# Designing a minibinder for a Nannocystis hydrolase

Our target is a predicted hydrolase of the alpha/beta superfamily, from Nannocystis.

Here is its sequence: MPGCYPPRASVHDRIHIFGVFQIPWLKGARPVRVYVPPDTGAPPPVLYMFDGQNIFEDEPSHSGGWYLHHAARDLCARGGTAPLIVGIDHGGIHRMRELSPFRMRQRGQAPHLVRWIVDELQPQIRRAFDVRHDLAGTAVGGSSLGGLAALYAHWHRPDVFGAALCMSPSFWVAREKMLKFVSERKNPPVSRLYLDAGGNEPRVRPSTERMVKLLRGRGYGPDKLRWVFDPGAVHHESAWRRRAPGALEFLFA

And here is the minibinder we start from: MKLEYTVEPDGTIKIKVIDPKDVEEKLRELLKKHGVKEENQNIIIELVKHYGKSNITIPPKKY

A model of the two together, with the target as the first chain:
């Protein structure tokens, strides 16, 4: 497997600091970091991840990291397709608004964040890195509110995102308005979904199970929808870290 | 030599931090020269302190 057995380069050598951005209508500048997978001779798919501060190492995460770049590296080492991973930090105290398309206490701002990703960030990523540009090669993901935002992005821009990674998604918010949003729209023409929940997540689990049931009733078979129930898991980065290898394998293998 | 950099024709700045020890002053000077605001300089500096040897790409504002 030429190119899938990376040189012994440091993990830090493969994470690029990709600017600091002021996103229109949102508050707080936030960095973007990019994990560049080992070179296989073909452009990798792209995975845009919310909560970029949490998806790599324990620092700068307050709760520990997903080590998603290790999951990607290991997938490549097994002959799978590792994505280039674009981590987008949240806006601090504004996170809840930024990652919801729906009113909670205030209007949700996820439409602004998704628009900026599509119109501003994505062209810059595509210029700076040799990556796939096609629908099937473009994914969006996150956990909790980031998982809600990911499914929203997939359904709102089915012309851009062909896959979503939704760990412990907050589908319970706004009286499960995300279920109604999905039910009122056509399925994305290219769609691969990873959804999960832990047993110790009393709001997340039942709302995610209802979403899975809705999607299965809309024609999502096991090749397009992976539902993972983790009986002992809590709402925490350590659980998402443990499930990350399987999620990437499903979405990109 | 603490860092290397190139400026792309479209204004993108690519920086490689080779020796992170005491690189902060030189990195701030470069970022300032290319129009990066101080608050954004601070965020980048903190990330470099975390990663050490690192790659930084500053895309142009209007792209």
């Amino acid at each position: 497997m030429p190119g899938c057995y990376p040189p012994r380069a440091s993990v830090h050598d493969r994470i690029h600091i990709f600017g600091v951005f002021q996103i229109p209508w949102l508050k707080g500048a936030r960095p973007v970091r990019v994990y560049v997978p080992p070179d296989t001779g073909a452009p990798p798919p792209v995975l845009y991840m919310f909560d970029g501060q949490n998806i790599f190492e324990d620092e700068p995460s307050h709760s520990g990291g997903w080590y998603l770049h290790h999951a990607a590296r290991d997938l490549c080492a097994r002959g799978g397709t590792a994505p280039l991973i674009v981590g987008i930090d949240h806006g601090g105290i504004h996170r809840m608004r930024e990652l919801s398309p729906f009113r909670m206490r205030q209007r949700g701002q996820a439409p602004h964040l998704v628009r900026w990703i599509v119109d501003e960030l994505q062209p810059q990523i595509r210029r700076a890195f040799d990556v796939r540009h096609d629908l099937a090669g473009t994914a969006v993901g996150g956990s909790s509110l980031g998982g809600l935002a990911a499914l929203y992005a997939h359904w709102h821009r089915p012309d851009v995102f062909g896959a979503a990674l939704c760990m412990s998604p907050s589908f319970w918010v706004a009286r499960e308005k995300m279920l109604k949003f999905v039910s009122e729209r056509k399925n994305p023409p290219v769609s691969r979904l990873y959804l999960d929940a832990g047993g110790n997540e009393p709001r997340v689990r039942p709302s995610t199970e209802r979403m899975v049931k809705l999607l299965r009733g809309r024609g999502y078979g096991p090749d397009k929808l992976r539902w993972v129930f983790d009986p002992g898991a809590v709402h925490h980065e350590s659980a998402w870290r443990r499930r990350a290898p399987g999620a990437l394998e499903f979405l990109f293998a | 030599m603490k860092l290397e950099y190139t400026v792309e024709p479209d204004g993108t700045i690519k920086i490689k931090v080779i020796d992170p020890k005491d690189v902060e002053e030189k990195l701030r000077e470069l970022l300032k020269k290319h129009g990066v605001k101080e608050e954004n300089q601070n965020i980048i500096i903190e990330l470099v302190k975390h990663y050490g040897k690192s790659n930084i790409t500053i895309p142009p504002k209007k792209y």

Every structure and every verdict on binding here comes from computation rather than experiment.

## The binder's third strand, second helix and tail

We begin with N55H. The binder's Asn55, in its third strand, rests against the target's His16, hydrogen-bonds to the backbone of Asp13, and pairs backbone to backbone with Ile17. The predicted affinity with N55H roughly equals that of the starting design, which remains the current lead. Histidine keeps all of those contacts and adds some packing against Asp13, apparently too little to matter.

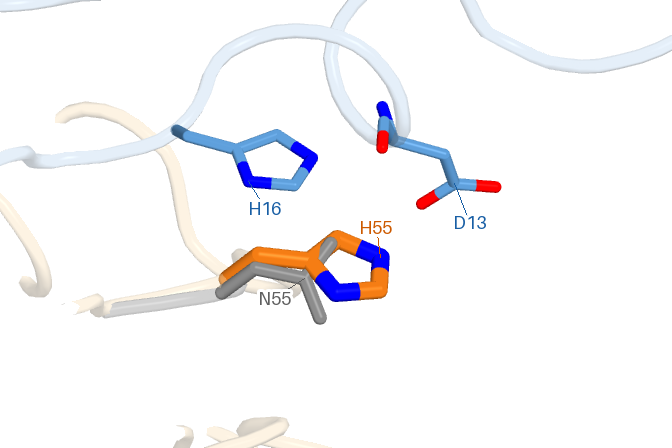
N55H, with the old side chain in gray, the new one in orange, and the target's Asp13 and His16 in blue. The close-ups each come from a single predicted structure, whose polar contacts are dashed; the text counts only contacts that most of the models share.

Next, L47F and P60Y come together. Leu47, on the binder's second helix, lies against the target's Ile17, Pro31 and Arg33, while Pro60, in the tail, only grazes the target's Gln124 and Arg127. This variant shows reduced predicted binding, so we leave it behind. It has no reliable modelled position on the target. Phenylalanine may crowd the space that leucine fills, but we cannot separate its effect from the tyrosine's.

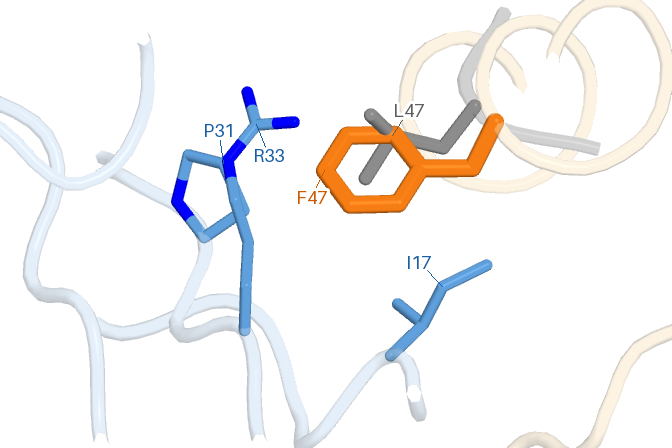
L47F beside the target's Ile17, Pro31 and Arg33.

Now Y63R, at the binder's very end, where the backbone of Tyr63 hydrogen-bonds to the target's Gln124. When Y63R is applied, the hold on the target is expected to stay about the same, and we keep tyrosine. Arg63 finds no lasting partner. Elsewhere, the binder's Lys62 gains a salt bridge to the target's Glu120, while the binder's Asp10 loses its bridge to the target's Arg127, so the changes may cancel.

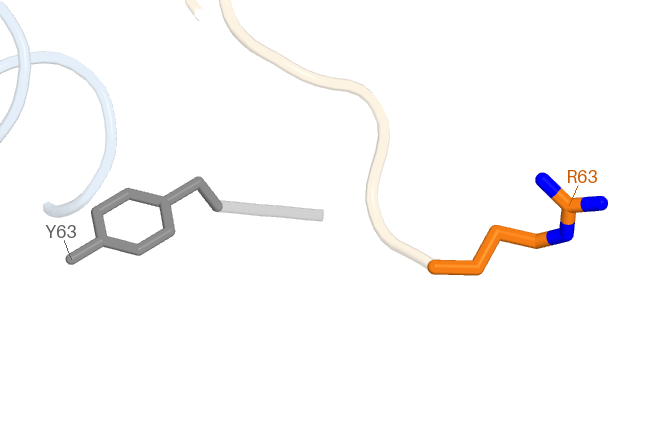
Y63R, with the old binder laid onto the new pose and no target residue near enough to draw.

The next variant combines L47R and I58R. We have seen the binder's Leu47 against the target's Ile17, Pro31 and Arg33; Ile58, in the binder's strand, just brushes the target's Gly19. By the model's reckoning, this is a weaker binder than the current lead. It cannot be placed with confidence, and we drop it. Arg47 would plausibly bring a positive charge onto a hydrophobic patch next to the target's own arginine, though Arg58 could also be responsible.

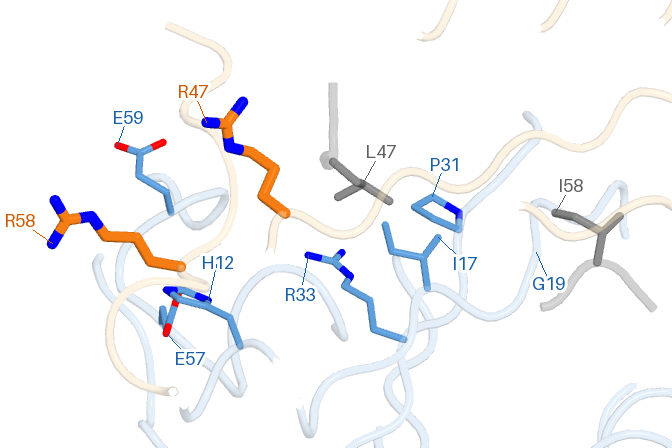
L47R and I58R laid onto the earlier design's pose, among target residues including Ile17, Gly19, Pro31 and Arg33.

## The connecting loop and the strands

Let's move to the loop joining that helix to the strand, with K53I. The binder's Lys53 makes only glancing contact with the target's His12 and Asp13. Predicted binding after K53I is stronger, and this variant becomes the current lead. Ile53 settles against the target's Ile15 and Ile17, and covering those hydrophobic side chains is the likely benefit. Its neighbors adjust too: the binder's Ile44 reaches Ile17, and the binder's Tyr51 leaves the target's Arg33 and meets Glu59 and Pro60. The binder's Thr57, however, loses its backbone hydrogen bond with the target's Gly19.

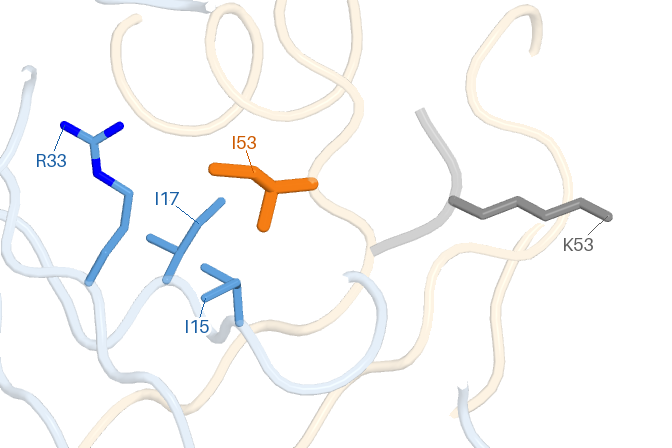
K53I with the target's Ile15, Ile17 and Arg33, the old binder laid onto the new pose.

With Ile53 in place, we return to N55H. The binder's Asn55 still touches the target's Asp13, His16 and Ile17. The computed affinity with N55H trails that of the current lead, so asparagine stays. Histidine makes the same contacts as it did earlier, so they do not explain the difference. Notice that a mutation that is neutral in one background can carry a cost in another.

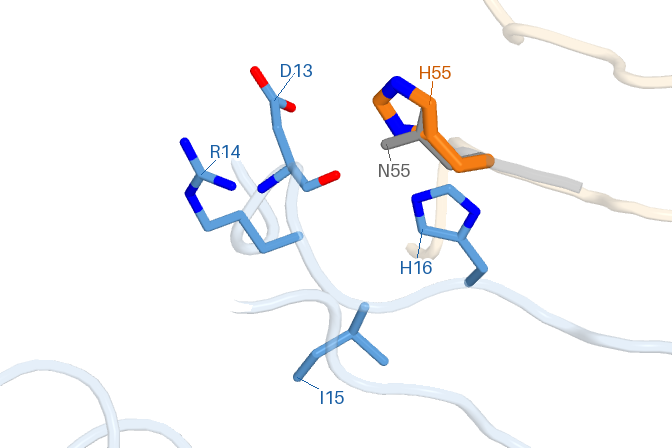
N55H beside the target's Asp13, Arg14, Ile15 and His16.

T12K takes us to the binder's second strand, where Thr12 has no consistent contact with the target. The T12K variant shows greatly reduced predicted binding and is set aside. No dependable bound arrangement emerges, so contacts cannot tell us why. Threonine suits strands, and one possibility is that it helps hold the binder in shape.

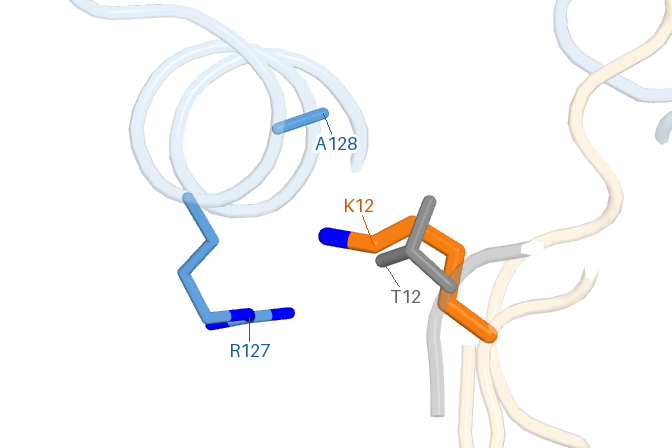
T12K with the target's Arg127 and Ala128.

Now consider T57N with P59V. In the current lead, Thr57 hydrogen-bonds to the target's His16, pairs with the backbone of Ile17, and leans on Phe18 and Phe129. The binder's Pro59 lies against the target's Phe18 and Gln124. When both mutations are applied, contact with the target is predicted to weaken sharply, and neither is kept. The variant's placement is uncertain. Asparagine may be too polar for those aromatic neighbors, or the tail may need proline's rigidity; the pair cannot tell us which.

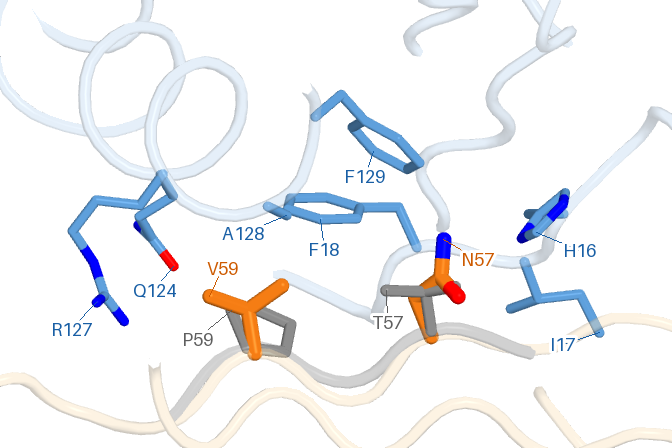
T57N and P59V laid onto the earlier design's pose, near target residues including His16, Phe18, Gln124 and Phe129.

Back in the binder's second strand, K16V replaces a lysine that has no regular partner on the target. By the model's reckoning, this variant is about as good a binder as the current lead, which we retain. Valine does not engage the target either, and the position seems to tolerate the exchange.

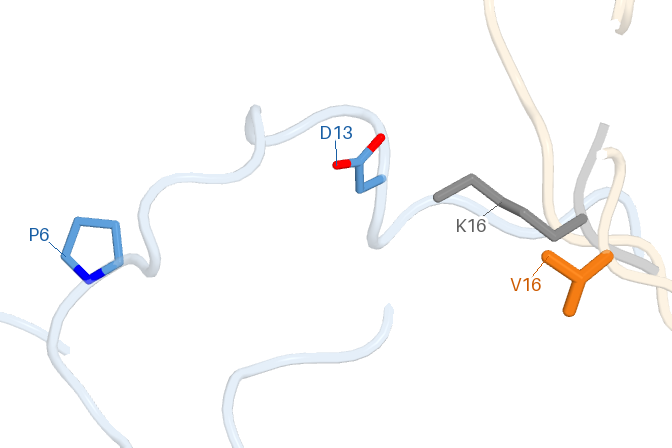
K16V with the target's Pro6 and Asp13.

Next is N55I, which removes the amide from the binder residue that meets the target's Asp13, His16 and Ile17. Modelled binding after N55I is about the same, and the lead keeps Asn55. Isoleucine loses the hydrogen bond to Asp13 but lies against both Asp13 and His16, with the backbone pairing to Ile17 intact. That hydrogen bond therefore looks dispensable, or at least replaceable by packing.

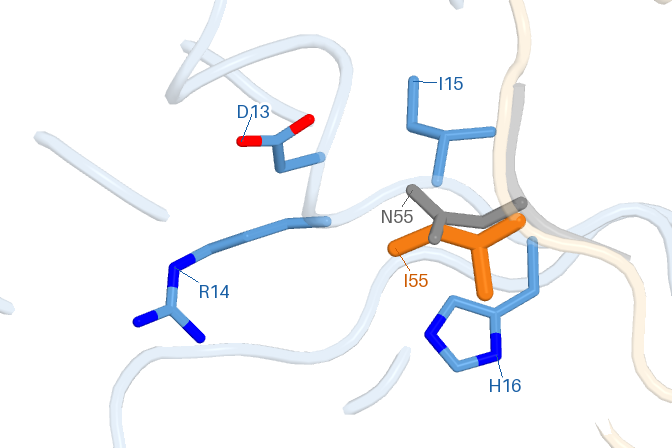
N55I beside the target's Asp13, Arg14, Ile15 and His16.

Farther along the strand comes T57I. Recall that the binder's Thr57 hydrogen-bonds with the target's His16 and Ile17 and sits against Phe18 and Phe129. The predicted affinity conferred by T57I far exceeds that of the current lead, so we carry it forward with K53I. Ile57 trades the His16 hydrogen bond for packing, keeps both phenylalanines, and pairs its backbone with Gly19 as well as Ile17. The binder's Asp10 loses touch with the target's Arg127. Isoleucine is beta-branched like threonine but wholly nonpolar, so it probably preserves the strand while suiting this aromatic surface better.

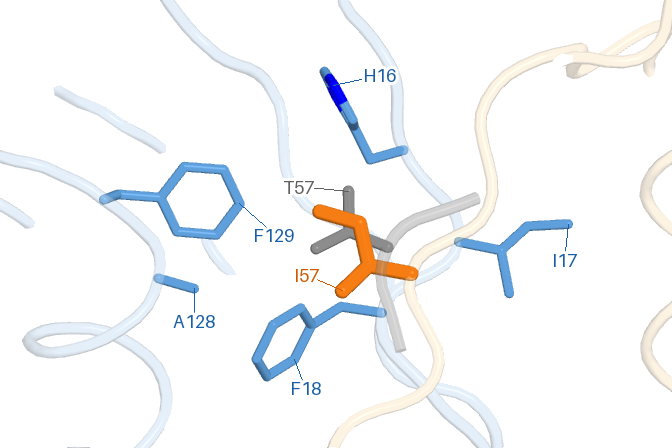
T57I among the target's His16, Ile17, Phe18, Ala128 and Phe129.

What happens if we now restore the loop's lysine, with I53K? At this stage the binder's Ile53 touches the target's Ile15, Ile17 and Arg33. The I53K variant shows reduced binding in the prediction, so isoleucine stays. Lysine makes no stable contact, the binder's Ile44 leaves Ile17, and the binder's Gly52 loses a backbone hydrogen bond to the target's His12. The binder's Tyr51 picks up contacts with His12 and Arg33, but seemingly these cannot replace the lost hydrophobic cover.

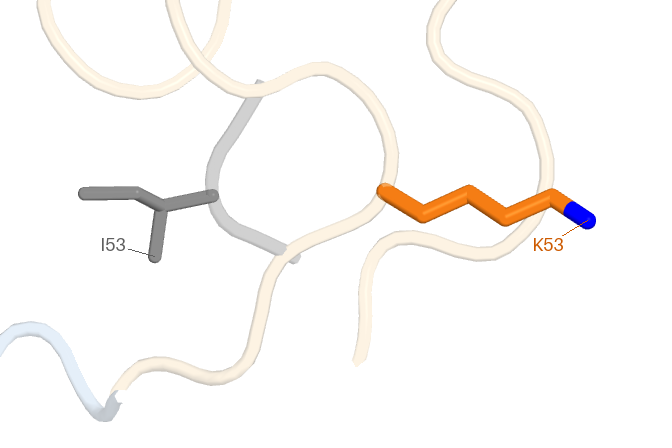
I53K, with the old binder laid onto the new pose and no target residue within drawing range.

I57F puts an aromatic ring where the binder's Ile57 meets the target's His16, Phe18 and Phe129. When I57F is applied, the grip on the target is expected to weaken greatly, and we keep Ile57. Phenylalanine retains those neighbors and the backbone pairing, and even reaches the target's Ala128, so the contacts alone do not account for the loss. Perhaps the ring fits awkwardly where a compact, branched side chain sits comfortably.

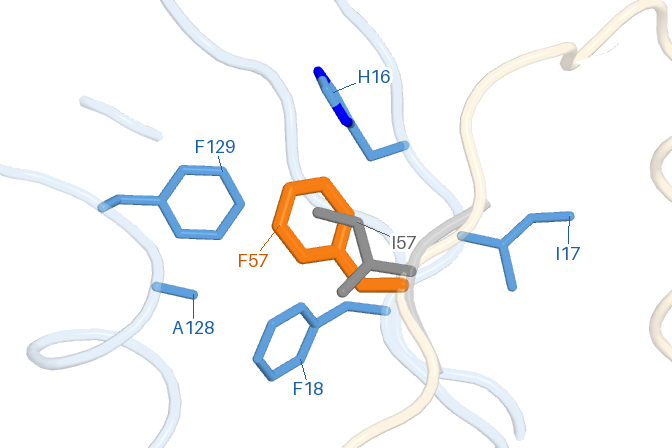
I57F among the target's His16, Ile17, Phe18, Ala128 and Phe129.

I53V trims one carbon from the binder side chain that covers the target's Ile15, Ile17 and Arg33. By the model's reckoning, this variant binds more weakly than the current lead, and it is not kept. Valine has no persistent contact with the target. As with lysine, the binder's Ile44 and Gly52 lose their respective holds on the target's Ile17 and His12, although the binder's His50 gains hydrogen bonds to the target's Glu57 and the backbone of Glu59. Position 53 appears to need reach as well as hydrophobicity.

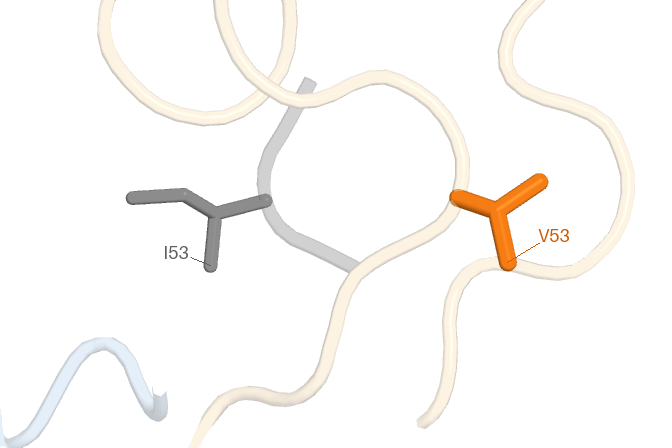
I53V, with the old binder laid onto the new pose and no target residue close enough to appear.

## Around the edges of the interface

Just beyond the strand we have P59L. The binder's Pro59 now nestles against the target's Phe18, Phe21 and Gln124. Computed binding after P59L is weaker, so proline remains. Leucine keeps Phe18 and Gln124 but misses Phe21, and the binder's Ile57 loses its backbone bond with the target's Gly19. Proline's ring may both fit this corner and steady the end of the strand.

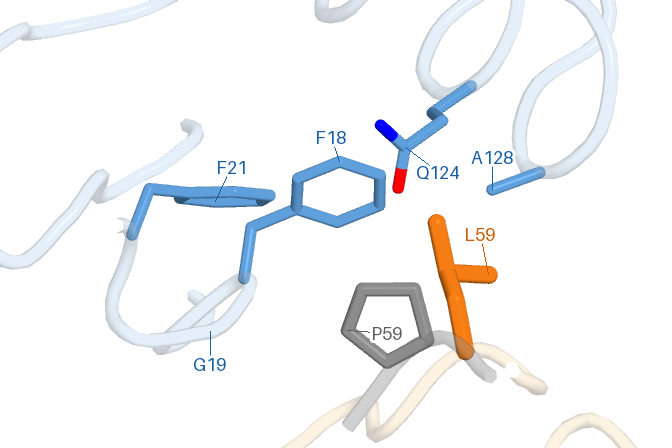
P59L with the target's Phe18, Gly19, Phe21, Gln124 and Ala128.

N40A and S54N arrive together. Asn40, on the binder's second helix, touches the target's Val20, while Ser54, in the binder's connecting loop, has no settled contact. The predicted affinity conferred by this pair exceeds that of the current lead, and both mutations are carried forward. Ala40 still meets Val20, Asn54 still has no regular partner, and the binder's Glu39 now rests on the target's Ala29. Alanine favors helices and may let this one sit closer, but neither mutation is tested alone, so the credit belongs to the pair.

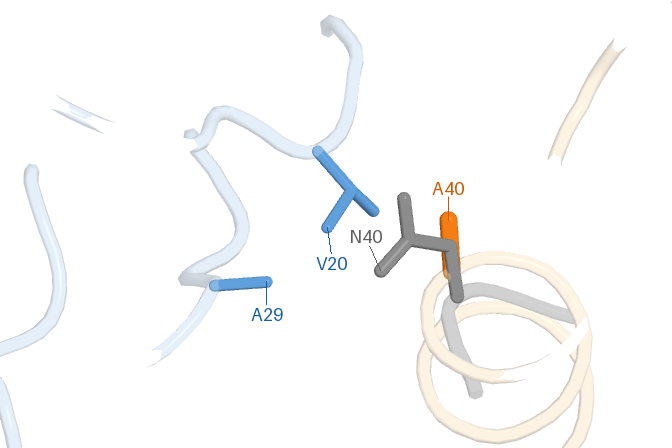
N40A beside the target's Val20 and Ala29.

Now take N55P. The binder's Asn55 continues to touch the target's Asp13 and His16 and to pair its backbone with Ile17. The N55P variant shows drastically reduced predicted binding, and the lead stands. There is no trustworthy complex to inspect. Proline, though, lacks the backbone amide hydrogen that asparagine, histidine and isoleucine all provide, and it tends to distort strands, so it probably disrupts the pairing with Ile17.

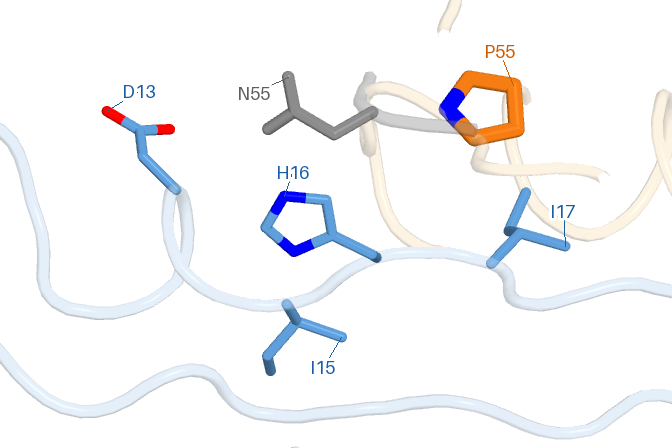
N55P laid onto the earlier design's pose, with the target's Asp13, Ile15, His16 and Ile17.

## The interface as a whole

The best design carries N40A, K53I, S54N and T57I. It is predicted to bind far better than the starting design, and its interface is modelled with confidence.

Here is its sequence: MKLEYTVEPDGTIKIKVIDPKDVEEKLRELLKKHGVKEEAQNIIIELVKHYGINNIIIPPKKY

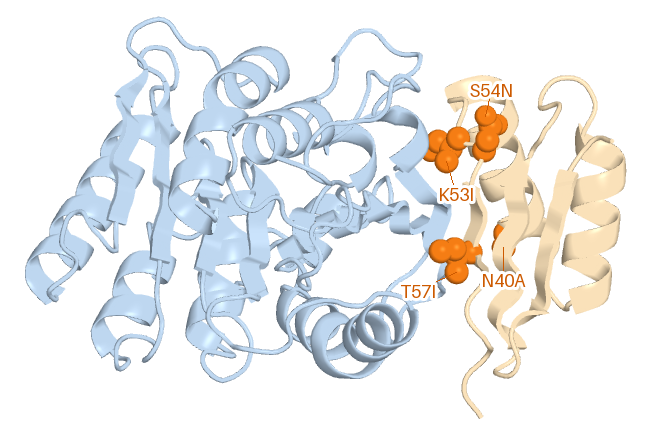
The whole final complex, with the target in pale blue, the binder in pale orange, and the side chains that differ from the start as orange spheres.

So what does this target want? The predictions favor a binder strand whose positions 55 and 57 pair with the backbone of the target's Ile17 and Gly19, with well-fitted hydrophobic side chains around it. Of the residues tried, isoleucine does best at binder position 57, against the target's His16, Phe18 and Phe129, and again at 53, over the target's Ile15 and Ile17. Position 55 is more forgiving, accepting asparagine or isoleucine, while proline suits 59, beside the target's Phe18 and Phe21.

The binder's helix completes the modelled interface, with nonpolar Ala40, Ile43, Ile44 and Leu47 covering the target's Ile17, Val20 and Pro31. The evidence for Ala40 comes only in company with Asn54.

The predictions argue against lysine or valine at binder position 53, proline at 55, histidine at 55 once Ile53 is present, phenylalanine at 57, leucine at 59, and lysine at 12. Phenylalanine or arginine at 47 and asparagine at 57 are also suspect, though each appears only alongside another mutation. Above all, the predictions favor keeping the backbone pairing intact and matching each hydrophobic side chain to the space available.